# Nanobody design against a CBS domain-containing protein from Oceanospirillales

Target sequence: MMLIQEIMSEHLIPLSEEMSLPQAVDHLMASNMLGLPVVDSNKRVIGFLSEHDCIPYLLGDSYHCDSHVLVKNMMQPDPLTVSPASTVLELAQIMATNKPKIYPVVKQGILVGVVKRGQVMAALNQQLKHCRVA

Starting nanobody, numbered sequentially along the chain: DVQLVESGGGLVQAGGSLRLSCAASGFTFSKYDMYWGRQAPGKGREWVSFIDGGGATTAYASSVKGRFTISRDNAKNTLYLQMNNLKPEDTALYYCAKEGNSNDAVVTLSWGQGTQVTVSS

Predicted starting complex, target first:
């Protein structure tokens, strides 16, 4: 039985709520992620910011040159999170209903990683390759 | 405004049962996937169970699978969690949650205020 902690990405650098829009965009581009968790000063997950969330603010800022927008003003609050002790199979069951790609992994409120749909798919496929099904 | 009101919590002995209810208003209930989550003392909030809008697909955290059953009544705008064979480690504040509008990156949730479940040994 494979656990989320066994497949998750641990070296993620999250966004902070006080980052400016340009800082957040640069960070997202460097990460090659569609979005990243947002944390407070205690590393607690307080939101999630995606590329999609940024576009309207970038469009508005280009017309008005307003650089005062912060991540906390753009982020989606209360993302679904999963435990590192959860199983890959149980997350896959949620994903089977056409769900988004990225799932922050949280232990006692503290961000410990992320797991993506591709990682879940790869883990299940590896499990299938080792299975001797009759 | 989205409103989610949980009820049915209480004190129960280990091995007992409780049924939680969540009354939903302010949105078209049947269009949205719903969750139960819980937060034990000193721990972060974790998802417990999931049900899709139509009620056909469910999922459970491994710690509750086989003991808990999620269901919904779309005519009454109510989400349920049947909890059987309760254990002291199930002690937590239980929340229902509405899934937000889809985006490609992350699932977002709107949580209720919670109902306390306390399981004594």
């Amino acid at each position: 039985m494979m656990l989320i902690q066994e497949i998750m990405s641990e070296h993620l650098i999250p966004l902070s709520e006080e980052m400016s829009l340009p800082q957040a965009v640069d960070h997202l581009m460097a990460s090659n992620m569609l979005g990243l968790p947002v944390v407070d000063s205690n590393k607690r997950v307080i939101g999630f910011l995606s590329e999609h969330d940024c576009i309207p603010y970038l469009l508005g800022d280009s017309y008005h040159c307003d650089s005062h927008v912060l991540v906390k003003n753009m982020m989606q609050p209360d993302p679904l999170t999963v435990s590192p002790a959860s199983t890959v199979l149980e997350l896959a069951q949620i994903m089977a209903t056409n769900k988004p790609k990225i799932y922050p992994v949280v232990k006692q409120g503290i961000l410990v990683g992320v797991v993506k749909r591709g990682q879940v798919m790869a883990a299940l496929n590896q499990q299938l390759k080792h299975c001797r099904v009759a | 405004d989205v409103q989610l009101v949980e009820s049915g919590g209480g004190l129960v002995q280990a091995g007992g049962s409780l049924r939680l209810s969540c009354a939903a208003s302010g949105f078209t209930f049947s269009k949205y996937d719903m969750y139960w989550g819980r937060q034990a003392p000193g721990k972060g909030r974790e998802w417990v169970s999931f049900i899709d809008g139509g009620g056909a697909t469910t999922a459970y955290a491994s710690s509750v699978k086989g003991r808990f059953t999620i269901s919904r009544d779309n005519a009454k705008n109510t989400l349920y969690l049947q909890m059987n064979n309760l254990k002291p480690e199930d002690t937590a504040l239980y929340y229902c949650a509405k899934e937000g509008n889809s985006n490609d990156a992350v699932v977002t949730l709107s949580w209720g205020q919670g109902t306390q479940v306390t399981v004594s040994s």

All structures and binding outcomes here are computed predictions, not measurements.

## Trial 1: D33N/T57S/S102G/A105W

Does D33N/T57S/S102G/A105W impair binding?

Result: No, predicted binding improves, and this becomes the running best. In the binder's CDR3, Trp105 keeps alanine's backbone hydrogen bonds and packing on target Leu34 and Phe48, while also reaching Ser50 and Lys101. In CDR1, Asn33 trades a salt bridge to target Lys99 for a hydrogen bond to Thr97. Binder Ser57 loosens its contact with that threonine, and position 102 has no steady partner before or after. Broader packing may help, but no change is isolated.

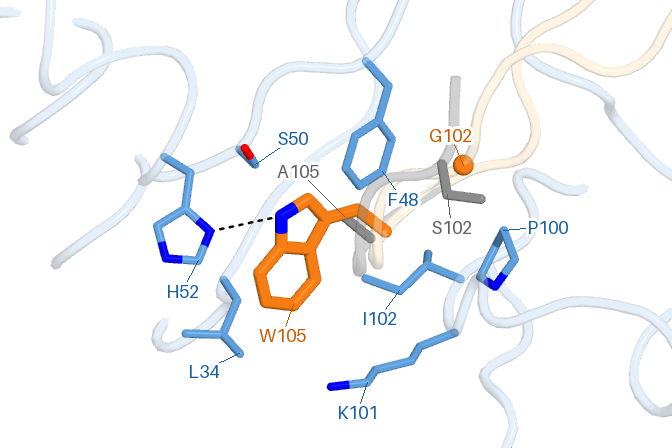
A105W/S102G (old side chains gray, new orange), with target residues in blue, including Leu34, Phe48 and Lys101. Only one of the repeated predictions is pictured each time, with dashes for its possible hydrogen bonds; the description keeps to bonds found in a majority of the models.

## Trial 2: K31S

How does K31S stack up against the running best?

Result: Roughly level in predicted binding, so it is not kept. Neither lysine nor serine at this CDR1 position steadily touches the target, which probably explains the indifference.

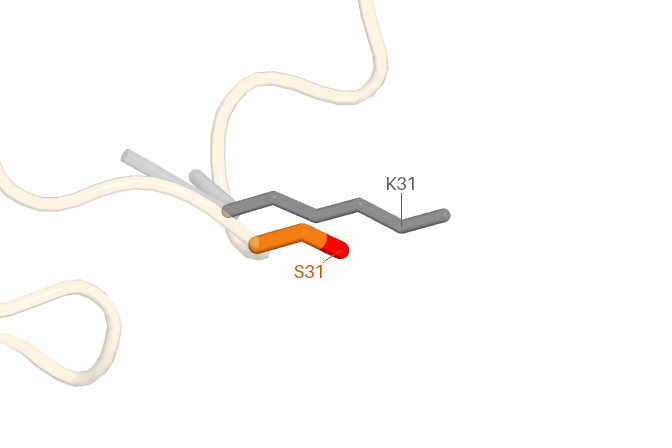
K31S, with no target residue close enough to draw.

## Trial 3: N33D/W105A

Would N33D/W105A be expected to raise or lower binding?

Result: Lower it, most likely; the running best stands. These reversions remove the amide that bonded to target Thr97 and the large ring beside target Phe48. The variant cannot be placed reliably, but its decline suggests that binder Asn33, Trp105 or both are useful.

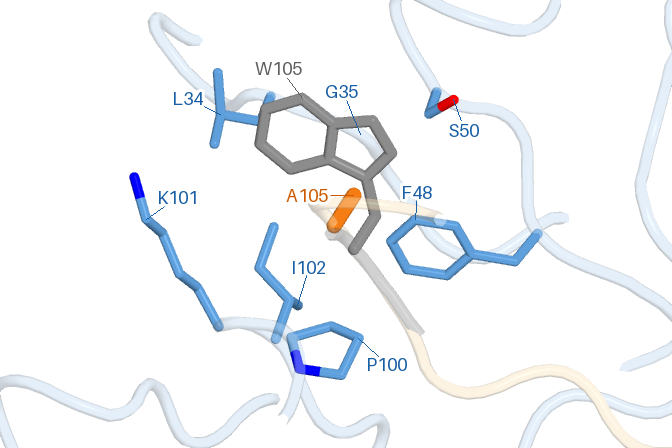
W105A beside target Leu34, Phe48 and Ser50.

## Trial 4: D52S/S57I/W105G/V107I

Does D52S/S57I/W105G/V107I impair binding?

Result: Yes, predicted binding falls sharply, and the set is dropped. Binder Asp52 and Ser57 lay by target Thr97, and binder Val107 rested against target Leu80, Pro100 and Tyr103. The new contacts are uncertain. Glycine at 105 removes a packing side chain and may loosen CDR3, though the other changes could contribute.

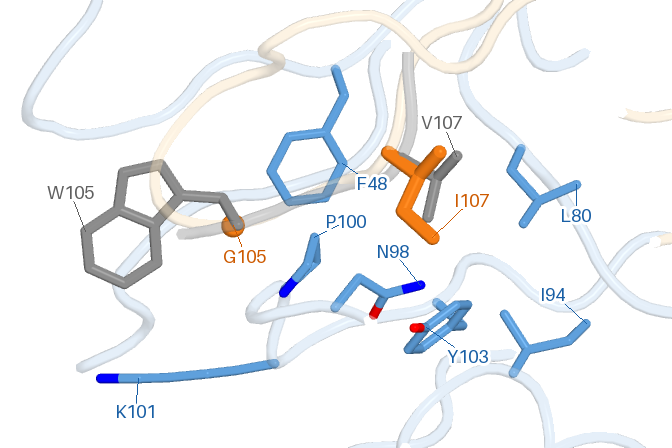
W105G/V107I near target Phe48, Leu80 and Tyr103.

## Trial 5: D52Y/V106M

How does D52Y/V106M compare with the running best?

Result: Far behind in predicted binding, and not kept. Binder Asp52 touched target Thr97, while binder Val106 sat against target Phe48 and Pro79. Both replacements are larger and may crowd the interface, but there is no dependable structure to check.

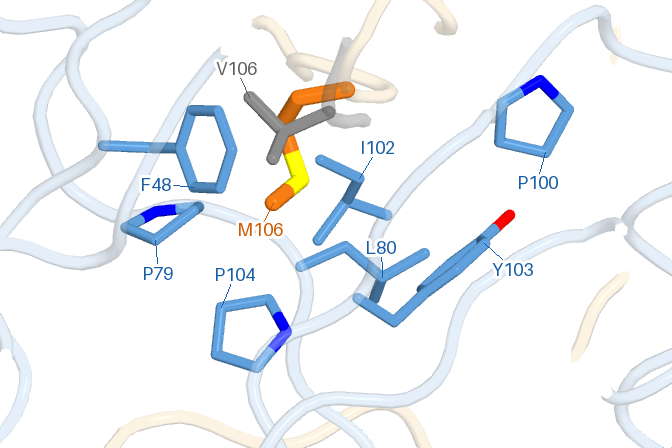
V106M beside target Phe48 and Pro79.

## Trial 6: V106L/T108L

Should V106L/T108L raise or lower binding?

Result: Lower it greatly, by prediction, so both are discarded. Binder Val106 met target Phe48 and Pro79, and binder Thr108 met target Gln76. Their beta-branched side chains favor an extended backbone, which leucines may support less well. Where the leucines would sit is unresolved.

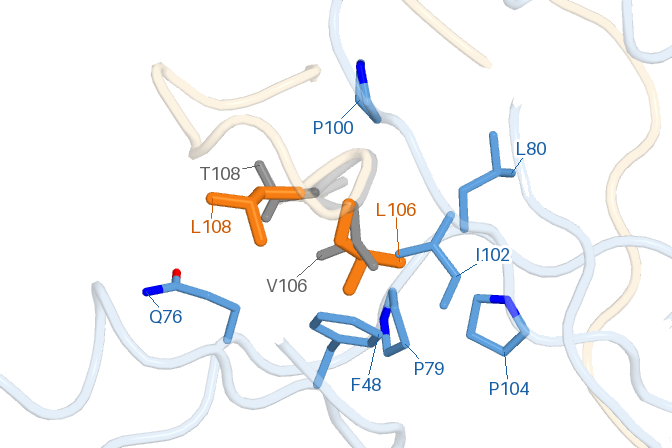
V106L/T108L near target Phe48, Gln76 and Pro79.

## Trial 7: A59Y

Does A59Y weaken binding?

Result: Yes, predicted binding is impaired, and alanine stays. In CDR2, Ala59 lies against Glu90 on a target helix. No trustworthy arrangement emerges for tyrosine, whose ring may be too large for a space that suits a methyl group.

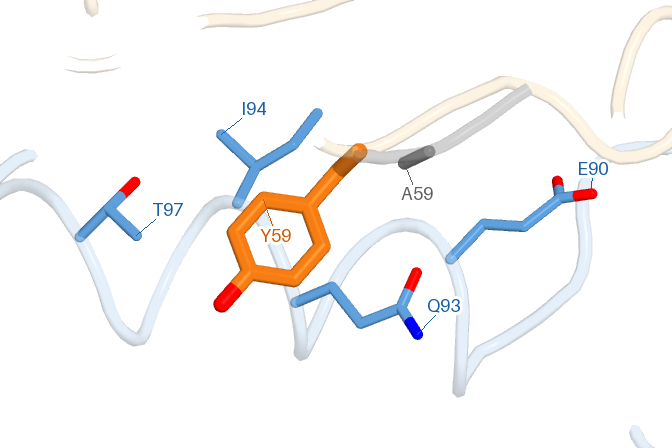
A59Y beside target Glu90, Gln93 and Ile94.

## Trial 8: S57T/G102S/W105V/V107I

How does S57T/G102S/W105V/V107I measure up against the running best?

Result: About level in predicted binding; the running best stands. Binder Val105 still covers target Leu34, Phe48 and Ser50, and packs against Ile102 in place of Lys101. Binder Thr57 settles onto target Thr97, binder Ile107 additionally reaches target Asn98, and position 102 still has no steady partner. Valine may substitute adequately for tryptophan, although gains and losses could be cancelling.

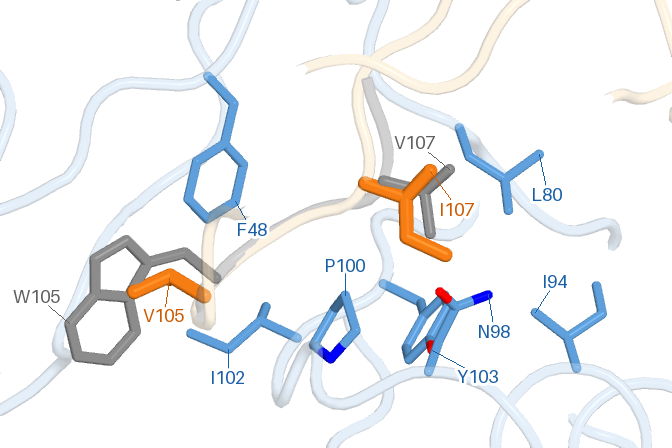
W105V/V107I among target Phe48, Leu80, Asn98 and Ile102.

## Trial 9: E99S

Would E99S be expected to raise or lower binding?

Result: Lower it steeply, most likely, so glutamate stays. In CDR3, Glu99 packs against and hydrogen-bonds to target Asn98. Serine is uncharged and probably too short to reach, though the variant's placement is uncertain.

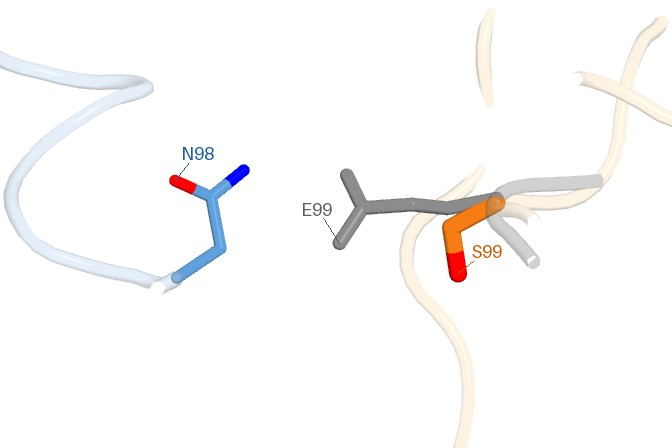
E99S laid onto the earlier design's pose, beside target Asn98.

## Trial 10: D52S

Does D52S impair binding?

Result: No, predicted binding improves greatly, giving a new running best. In CDR2, Asp52 pressed against target Thr97, whereas serine only grazes it. The backbone of binder Tyr60 also gains a hydrogen bond to target Glu90. A small neutral residue may avoid the cost of partly burying a charge. Trial 4 included this change, so its companions there apparently masked the benefit.

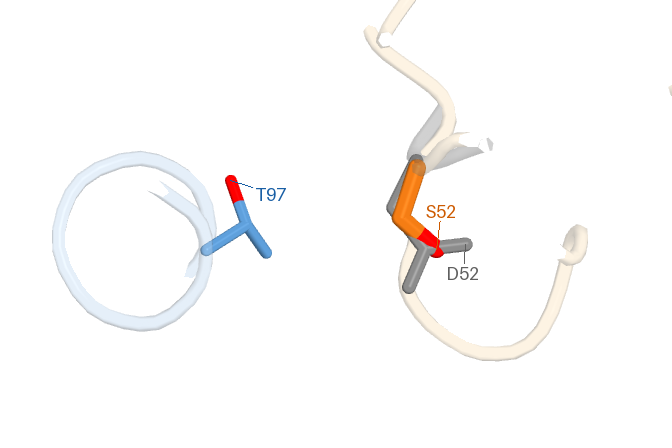
D52S beside target Thr97.

## Trial 11: G53S/S57T/W105A/V107I

How does G53S/S57T/W105A/V107I stack up against the running best?

Result: Behind it in predicted binding, and not kept. Binder Ala105 retains the backbone bonds but gives up packing on target Ser50 and Lys101, and binder Glu99 loses target Asn98. These losses may outweigh the added contacts of binder Thr57 and Ile107. Binder position 53 makes no lasting contact either way.

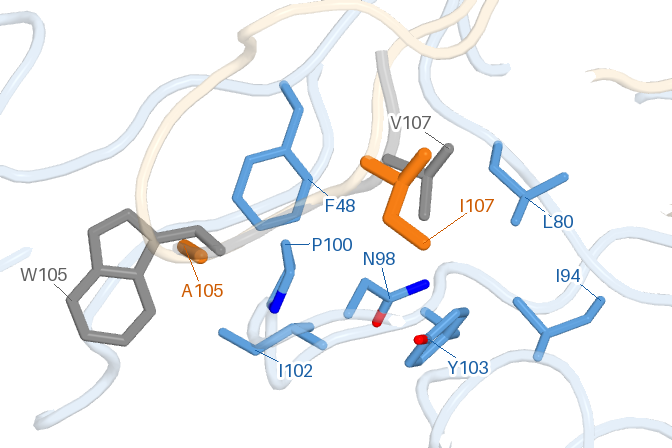
W105A/V107I near target Phe48, Leu80 and Asn98.

## Trial 12: F50Y/A59M

Is F50Y/A59M likely to raise or lower binding?

Result: A large drop is predicted, so neither is kept. In CDR2, Phe50 lay against target Ile94 and Thr97, and binder Ala59 against target Glu90 and Gln93. The variant has no reliable bound structure. A buried hydroxyl could be costly, as could bulk at 59, in keeping with A59Y.

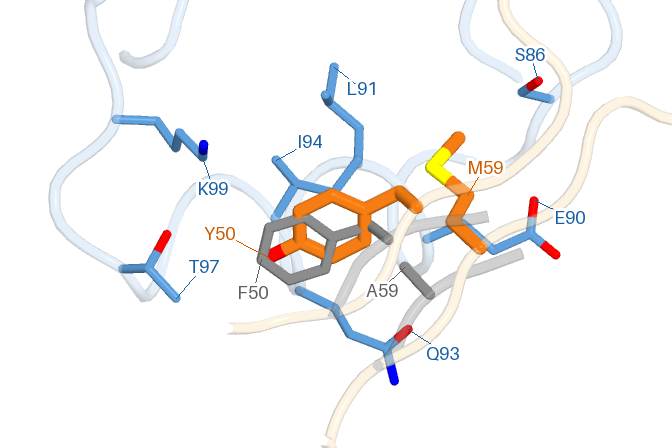
F50Y/A59M near target Glu90, Ile94 and Thr97.

## Trial 13: S52M

Does S52M impair binding?

Result: Yes, predicted binding is severely impaired, and serine stays. Methionine makes fuller contact with target Thr97, but target Glu90 loses its hydrogen bond to binder Tyr60 and its salt bridge to binder Lys65. The longer side chain may shift the nanobody's framework away from the helix.

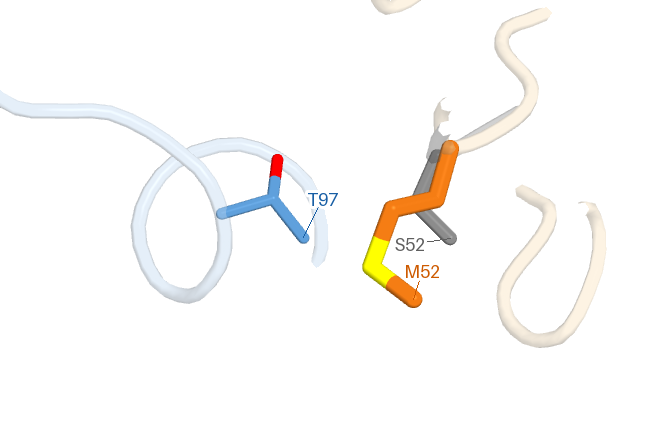
S52M next to target Thr97.

## Trial 14: Y35F/A59S/D104I/L109H

How does Y35F/A59S/D104I/L109H fare against the running best?

Result: Far behind in predicted binding, and discarded. Binder Tyr35 and Leu109 both contacted target Leu80, which may suit polar histidine poorly. Binder Ala59 lay against the target helix, and binder Asp104 paired backbones with target Lys101. With four changes and no credible placement, the cause remains open.

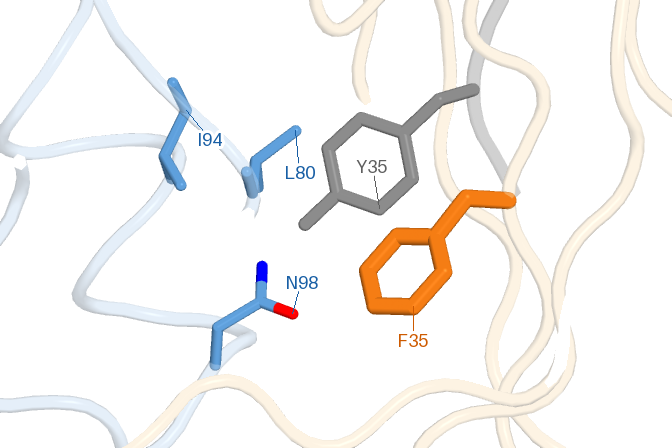
Y35F near target Leu80, Ile94 and Asn98.

## Trial 15: Y35L/W105S

Would Y35L/W105S be expected to raise or lower binding?

Result: Lower it greatly, most likely; the running best stands. Binder Leu35 only brushes target Leu80, where tyrosine packed. Binder Ser105 keeps only its packing on target Phe48 and its backbone bond to Ile102. Thinner coverage of both hydrophobic patches plausibly explains the decline.

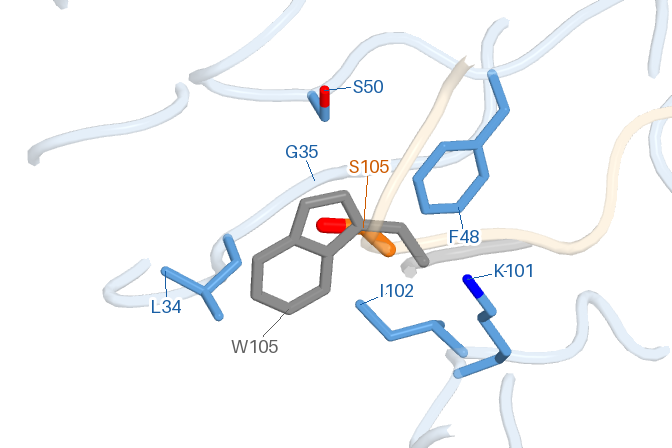
W105S beside target Leu34, Phe48 and Ile102.

## Trial 16: S57T/W105V

Does S57T/W105V impair binding?

Result: No, predicted binding improves, and both changes are kept. With its extra methyl group, binder Thr57 packs against target Gln93 and Thr97, where serine scarcely reached the latter. Binder Val105 preserves the backbone bonds and contacts target Leu34, Phe48, Ser50 and Ile102, perhaps fitting more compactly than tryptophan. Neither change can be credited alone. The same pair came out level in trial 8, but with Asp52 still in the binder and G102S/V107I added.

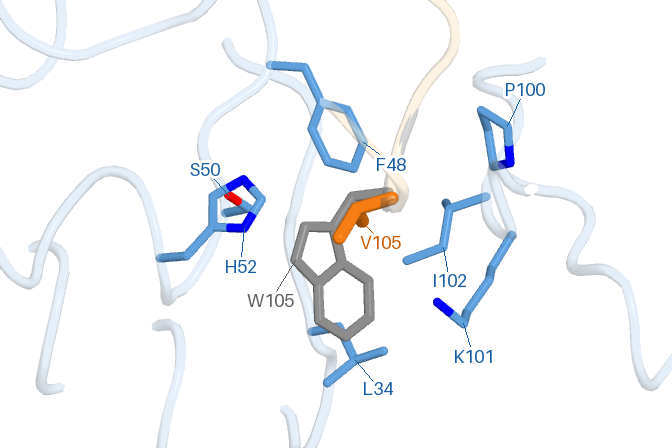
W105V among target Leu34, Phe48, Ser50 and Ile102.

## Final design: D33N/D52S/S102G/A105V

The best design overall comes from trial 16 and is predicted to bind far better than the start. Position 57 has returned to its original threonine.

Final sequence: DVQLVESGGGLVQAGGSLRLSCAASGFTFSKYNMYWGRQAPGKGREWVSFISGGGATTAYASSVKGRFTISRDNAKNTLYLQMNNLKPEDTALYYCAKEGNGNDVVVTLSWGQGTQVTVSS

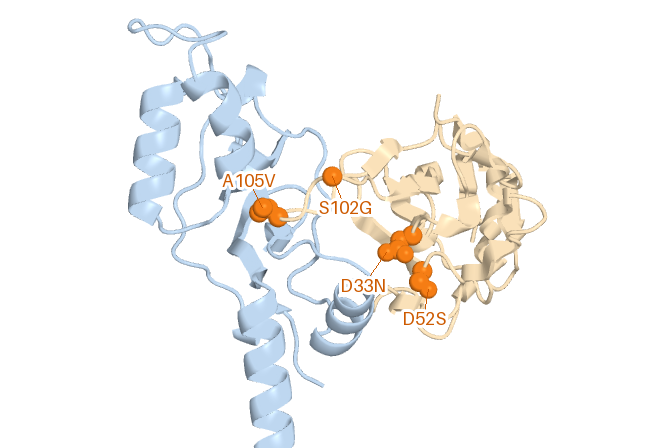
The final complex, with the target pale blue, the binder pale orange and side chains that differ from the start as orange spheres.

## What this target wants from a binder

The predictions favor a CDR3 whose backbone pairs with target Leu80, Lys101 and Ile102. At binder position 105 they favor a hydrophobic side chain, valine or tryptophan, over alanine, glycine or serine, although that position never changes alone. The best design retains Val106 against target Phe48, and Tyr35, Trp47, Val107 and Leu109 around target Leu80. Binder Glu99, which reaches target Asn98, is strongly preferred to serine.

Along the target helix from Glu90 to Thr97, the clearest preference is for small, neutral serine at binder position 52, over charged aspartate or long methionine. Binder Ala59 is likewise favored over bulky tyrosine. Binder Asn33, Phe50 and Thr57 complete this face, with framework Tyr60 and Lys65 holding target Glu90. The predictions argue against crowding this helix, shortening binder Glu99 or thinning the hydrophobic cover over target Phe48 and Leu80.